The target is subunit IIB of a PTS sugar transporter from an unclassified Spiroplasma. The binding site combines helices and loops, with exposed phenylalanine and methionine side chains among polar residues and an arginine.

Target sequence: MERKILLACSAGMSTSMVVNKMEKLAQQRNEKCEILALPASDAMDRLNEGWEIILLGPQVRFLETQFKQAAQKQGLDLPIAIIPFQDYAVADADKIFKLVEKTLVNFKK

The starting binder is an 83-residue helical miniprotein: SDQERLDRFAERLMNEYEPLFLQDRSAEELELLDYEAALAWRKFLAKRRESEGESDEELFERAKREAREEAEELRRERERAAQ

Co-folded model of the target and the binder:
Amino acid sequence: MERKILLACSAGMSTSMVVNKMEKLAQQRNEKCEILALPASDAMDRLNEGWEIILLGPQVRFLETQFKQAAQKQGLDLPIAIIPFQDYAVADADKIFKLVEKTLVNFKK
Amino acid sequence: SDQERLDRFAERLMNEYEPLFLQDRSAEELELLDYEAALAWRKFLAKRRESEGESDEELFERAKREAREEAEELRRERERAAQ
């Protein structure tokens, strides 16, 4: 299964570590995964690029409503989830992928 | 439970940093704040595994101080590289 994930964050090395760990875990599982991490303002401008899910870093969790509203205004059926700080801080890729799968299942049309 | 205690410390940490993220700051400042917060949490967990006799509160405060110092050193390193 190929996953296409947009990660909205404040930018930086912690986000790079999360993305790297997720990419490595997907590779170990023989799963294709495209992850792009952007500052939240940039991510807000790029919602309509075929993302399966938007992940919000914990530092921008307060923007969840704004992301949902922006997706709705563009007619996008776009699941959005907030990465728990504890999982983000230690870059627990397994738990973050479980969050992705749970969110996608709960979002079904 | 122990997880409930960790959840409370994590929420405290995020509550300390969230107002700083809400301010109008450069991308570089936000990156360093994000790095600092995540580093503080990792240092706290490591200290809990290694330490005996110190309270979680003492370990938490030490972890935050150490993470701030490391983030400050990284900021200085980046300033030198940009010159």

All structures and outcomes here are computed, and none has been checked by experiment. Each variant is built from the reference, the best design so far, and compared with it. Replacements are always in the binder, and target residues are marked as such.

Q: Binder F21, in helix 1, rests against target S10 and Q59. What does F21M do?

A: The modelled interface deteriorates sharply, and the prediction no longer places the binder with confidence. In these surroundings, a flexible methionine may be unable to supply the packing of the rigid ring. The starting design remains the reference.

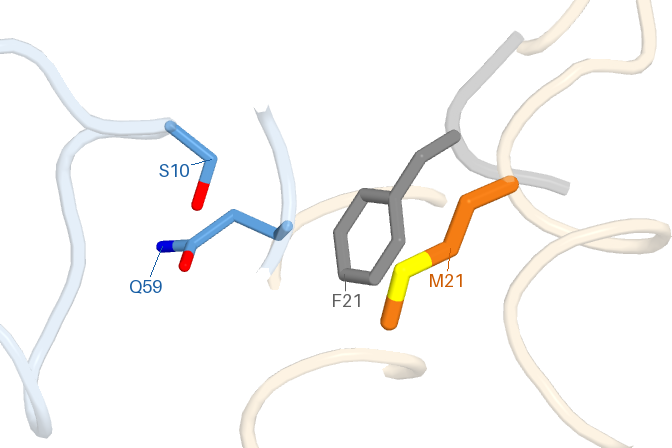
F21M beside target S10 and Q59, with the old side chain in gray, the new one in orange and target residues in blue. Throughout, dashed lines are the polar contacts of just the one model drawn; the discussion ignores those that don't recur across predictions.

Q: L74, in helix 3, only grazes target M13. What happens with L74A?

A: Affinity is expected to fall, so leucine stays. Alanine makes no consistent contact with the target, and binder F21 loses touch with target S10. The leucine may help cover the target methionine or support the binder's own helices.

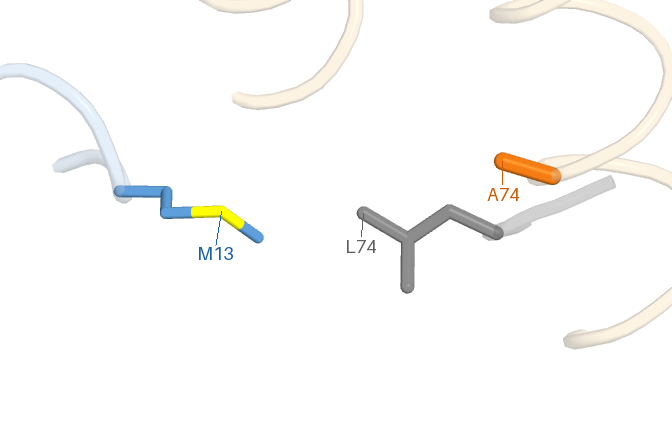
L74A with target M13.

Q: E31, in helix 2, lies against target G12. How does E31T compare?

A: The modelled interface is about as good as before, and the replacement is not kept. Threonine touches both target G12 and M13, while binder F21 loses target S10. A negative charge does not appear essential here.

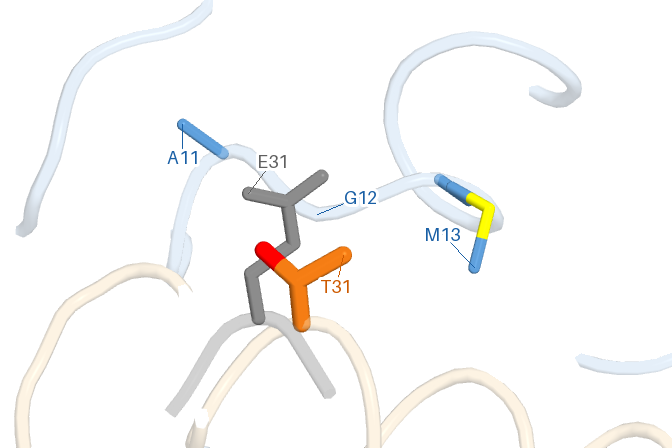
E31T near target A11, G12 and M13.

Q: M14 contacts target P58, Q59 and F85, L22 meets target F62, A38 meets target A89, and A27 has no stable target contact. What if M14G, L22E, A27P and A38I are made together?

A: This variant is expected to reduce affinity greatly and is discarded. No reliable binding arrangement emerges. Glycine removes a well-connected side chain and tends to weaken a helix, while isoleucine adds bulk at a close contact, but the loss cannot be assigned to any one replacement.

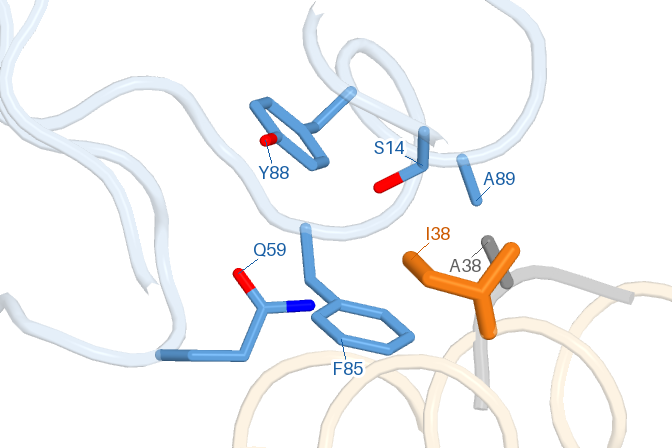
A38I amid target S14, Q59, F85, Y88 and A89.

Q: L22, in helix 1, leans on the ring of target F62. What comes of L22R alone?

A: The modelled interface improves greatly, and this variant becomes the reference. Arginine still contacts target F62, and binder F21 loses target S10. Arginine can lay its long side chain along an aromatic ring while keeping its tip in water, but these contacts do not explain so large a gain.

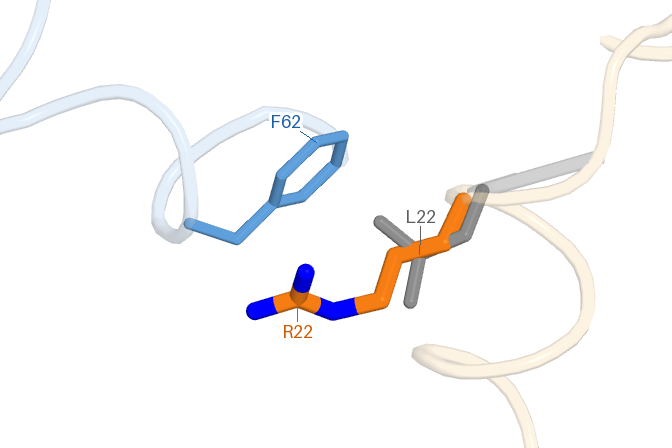
L22R against target F62.

Q: A10, in helix 1, sits against target Q86. What is the effect of A10F?

A: A large loss of affinity is predicted, and alanine is retained. The binder's position on the target becomes uncertain. The likely reason is crowding, since a phenyl ring needs far more room than a methyl group.

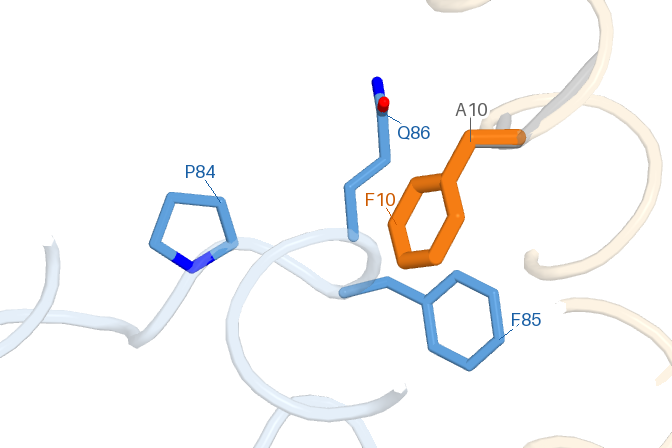
A10F, laid onto the earlier design's pose, near target P84, F85 and Q86.

Q: The reference now has R22 against target F62. How does R22K fare?

A: Predicted affinity is essentially unchanged, so arginine stays. Lysine keeps the contact with target F62, and binder R42 gains packing against target A89. Arginine's flat guanidinium group therefore seems dispensable.

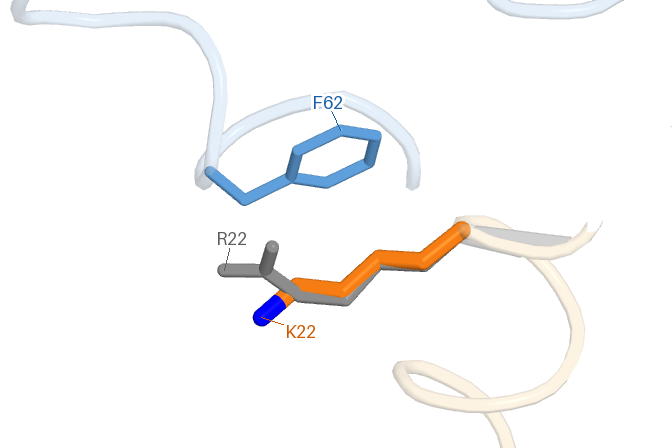
R22K beside target F62.

Q: Y35, in helix 2, lies against target M13. What follows from Y35L?

A: The modelled interface deteriorates badly, and the variant is dropped. Leucine loses target M13 and only brushes target S14. Methionine often packs well against aromatic rings, and a smaller aliphatic side chain probably lacks the reach and flat face to take over.

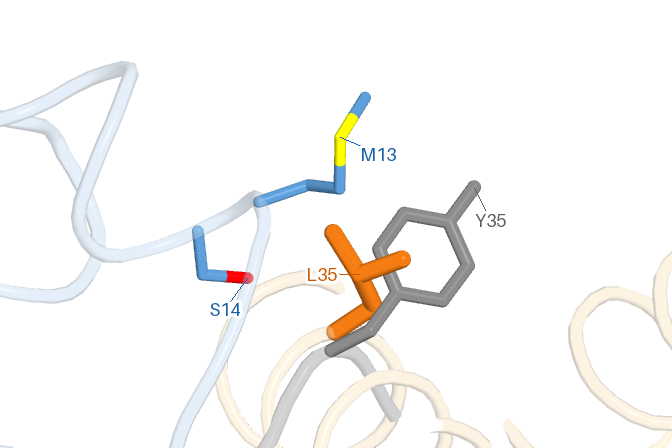
L35, from the Y35L replacement, with target M13 and S14.

Q: L6, in helix 1, makes only a glancing contact with target Q86. What does L6F bring?

A: It is expected to reduce affinity substantially, so L6 remains. Phenylalanine finds no lasting target contact. Binder Q3 loses its hydrogen bond to target Q86, E31 its contact with target M13, and D34 its packing on target Y88. New hydrogen bonds, from binder N15 to target R61 and from D34 to target S14, do not compensate. Such scattered changes suggest that the ring shifts how the binder sits.

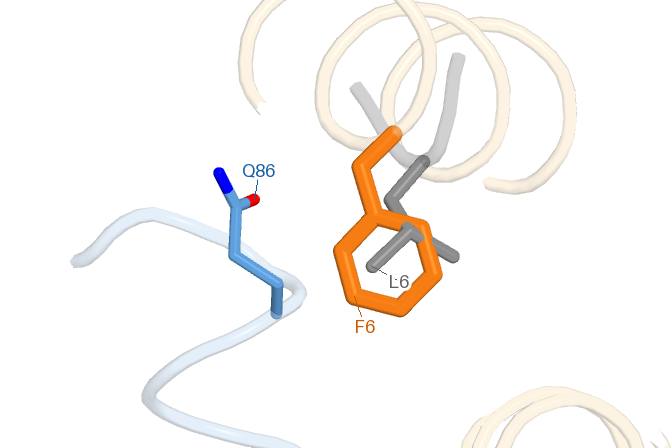
L6F near target Q86.

Q: Back at R22, which contacts target F62, what happens with R22V?

A: The modelled interface holds about level, and the reference is unchanged. Valine also touches target F62. Since a short, neutral side chain does about as well as arginine or lysine, positive charge is unlikely to explain the earlier gain. Why leucine does so much worse remains unclear.

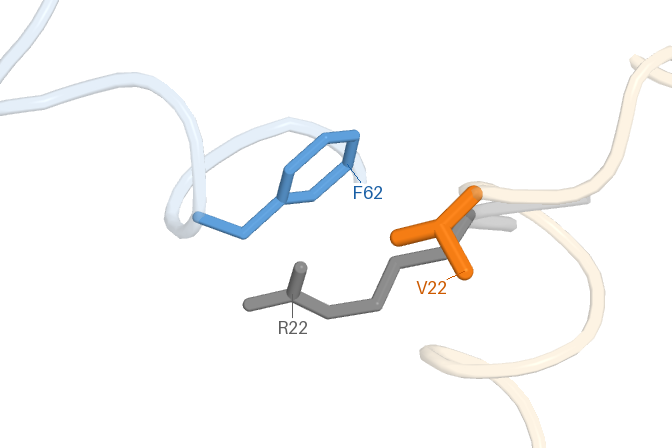
R22V next to target F62.

Q: L13, in helix 1, nestles against target F85. How does L13N turn out?

A: Predicted affinity drops steeply, and leucine is kept. Asparagine still touches target F85, and binder N15 gains a hydrogen bond to target R61, but E31 loses target M13. A polar amide is probably a poor substitute for a hydrophobic side chain beside this ring, even though the contact survives.

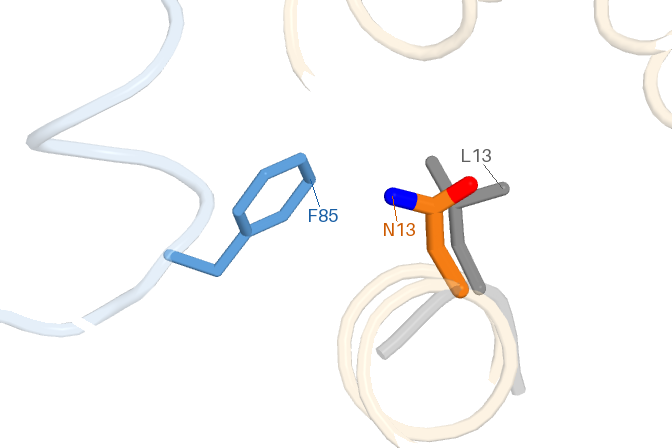
L13N against target F85.

Q: E18 forms a salt bridge with target R61, L30 touches target S10, and A37 touches target F85. D34 contacts target S10, Q59 and Y88, with hydrogen bonds to each. What do E18F, L30M, D34L and A37G do together?

A: The modelled interface deteriorates greatly, and none is carried forward. F18 lies against target R61 without the salt bridge, M30 meets target F62, and G37 scarcely reaches target F85. L34 touches target Q59, F85 and Y88 but cannot hydrogen bond through its side chain.

Elsewhere, binder F21 gains target P58 and Q23 gains target F62, while the links from Q3 to target Q86, E11 to target R61 and R22 to target F62 disappear. Trading polar pairings for hydrophobic contact is a plausible cause, though no replacement is isolated.

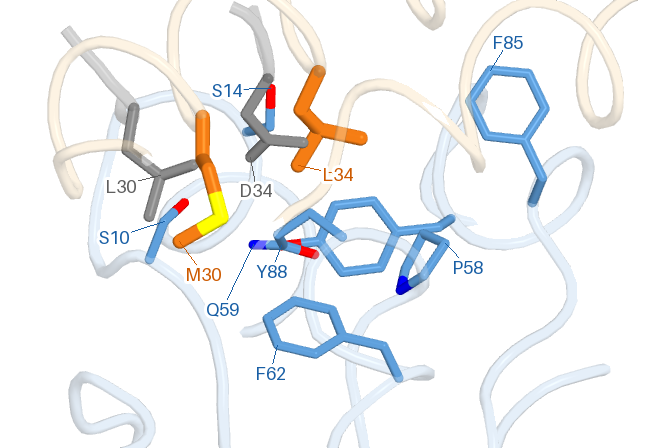
D34L and L30M among target S10, S14, P58, Q59, F62, F85 and Y88.

Q: R42, in helix 2, hydrogen bonds to the backbone of target A89. What is the result of R42A?

A: Affinity is expected to suffer heavily, so arginine stays. The prediction yields no trustworthy placement of the binder. Alanine has neither the length nor the donor groups to make that bond, which may anchor this end of the helix.

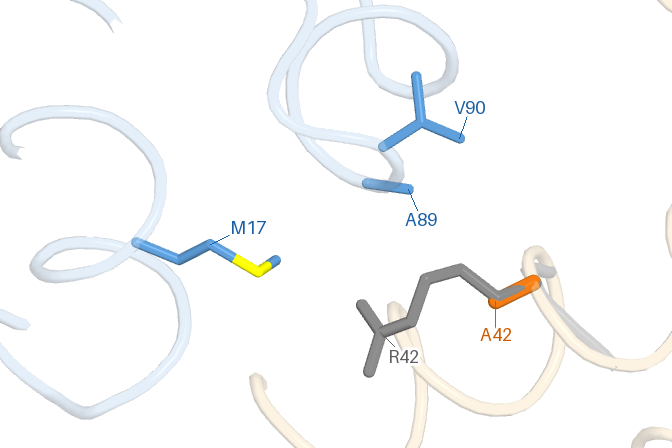
R42A, laid onto the earlier design's pose, near target M17, A89 and V90.

Q: A38, in helix 2, faces target A89. What does A38M do?

A: It is expected to reduce affinity and is set aside. Methionine reaches target S14 and M17 as well as A89, and binder N15 gains a hydrogen bond to target R61, but D34 loses its packing on target Y88. The extra bulk may disturb the neighboring fit, so a wider reach need not mean a better interface.

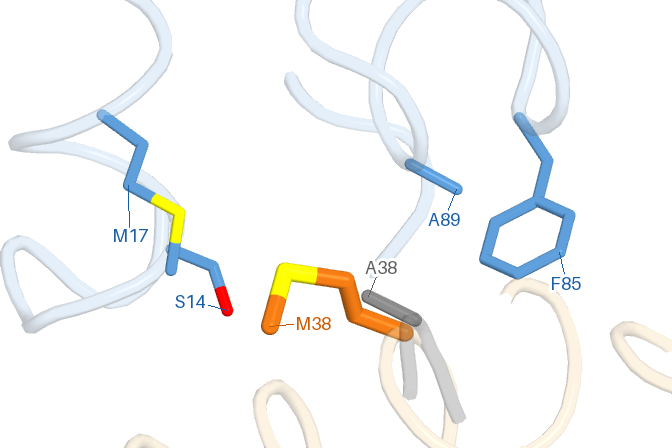
A38M with target S14, M17, F85 and A89.

Q: L30, in helix 2, rests on target S10. How does L30K compare?

A: The modelled interface improves, making this variant the reference. Lysine has only a faint contact with target S10, while binder R42 gains packing against target A89. A water-compatible side chain may suit this spot beside a polar loop residue, although the contacts alone do not account for the gain.

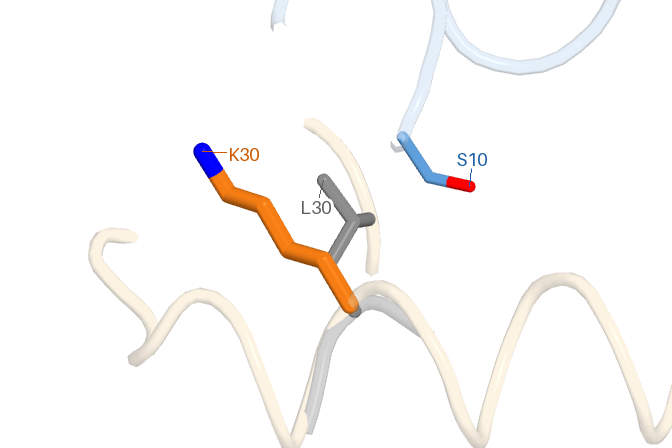
L30K beside target S10.

Q: F21 now touches target Q59, R22 target F62, E31 target G12 and M13, and A37 target F85. What happens when F21M, R22K, E31D and A37P are combined?

A: The combination is expected to enhance affinity, and all four pass into the reference. M21 contacts target Q59 and F62, K22 stays on target F62, and P37 on target F85. D31 keeps both target G12 and M13 and adds a hydrogen bond to the M13 backbone. Binder A10 gains target F85, and the backbone of binder L33 hydrogen bonds to target Q59.

Shorter aspartate may fit the target backbone more closely, and proline may adjust the path of helix 2, but neither can be credited alone. F21M was very costly in the starting design, so its effect appears to depend on its neighbors.

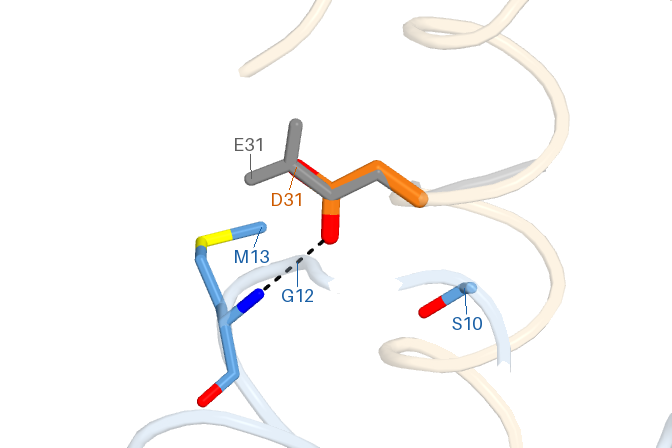
E31D near target S10, G12 and M13.

Q: Q3, near the start of helix 1, hydrogen bonds to target Q86. What comes of Q3E?

A: Predicted affinity stays about the same, and glutamine is retained. Glutamate has no persistent target contact. The bond seems to add little, perhaps because it lies near an exposed helix end.

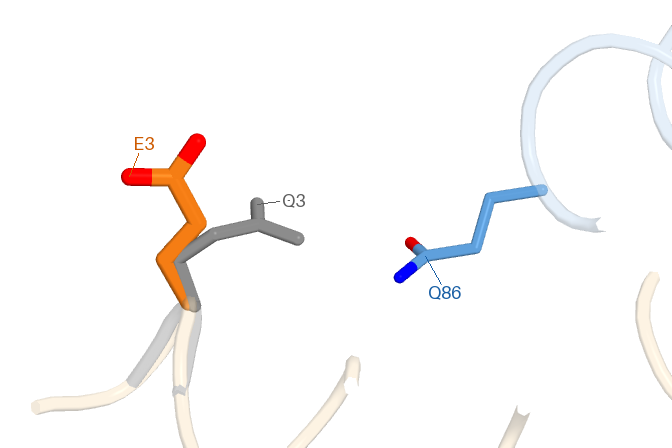
Q3E with target Q86.

Q: D34, in helix 2, hydrogen bonds to target S10 and Y88 and also lies against them and target Q59. What is the effect of D34I?

A: The modelled interface deteriorates severely, so aspartate stays. Isoleucine touches target Q59, F85 and Y88, but the hydrogen bonds are gone. Binder A10 also loses target F85, M14 loses target Q59, and D31 loses its packing on target M13. As with the variant containing D34L, the likely lesson is that the target's hydroxyl groups need a polar partner here.

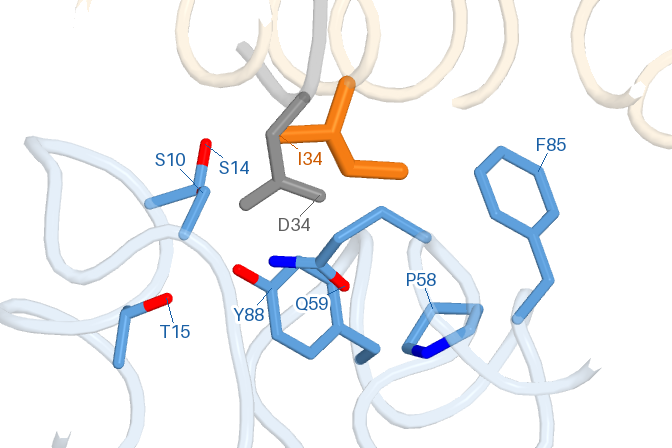
D34I surrounded by target S10, S14, T15, P58, Q59, F85 and Y88.

The best design overall carries F21M, L22K, L30K, E31D and A37P. Its interface is confidently predicted, and it is expected to bind far better than the start.

Final sequence: SDQERLDRFAERLMNEYEPLMKQDRSAEEKDLLDYEPALAWRKFLAKRRESEGESDEELFERAKREAREEAEELRRERERAAQ

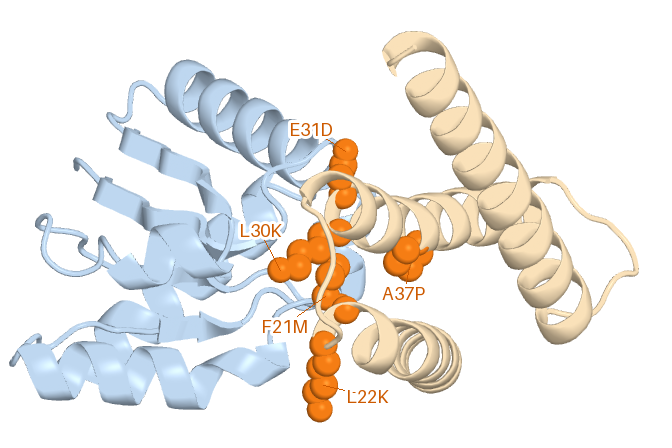
The final complex, with the target in pale blue, the binder in pale orange and side chains that differ from the start as orange spheres.

The predictions favor a binder that covers the target's hydrophobic side chains while satisfying the polar groups between them. Around target F85, they favor hydrophobic L13 and small A10. Binder M14 and W41 also lie on that ring, though neither is tested alone. Target M13 is best served by aromatic Y35 with L74 nearby, and target A89 by small A38. The main polar anchors appear to be D34, bonded to target S10 and Y88, and R42, bonded to the target A89 backbone. Binder E11 and E18 pair with target R61, but their individual worth is untested.

There is more freedom at position 22, where arginine, lysine and valine do similarly well beside target F62, and some at positions 3 and 31. Lysine is preferred over leucine at position 30, while M21, D31 and P37 are supported only as a group with K22. The predictions disfavor added bulk at positions 6, 10 and 38, a polar amide at 13, hydrophobic replacements at 34, and shortening Y35, R42 or L74.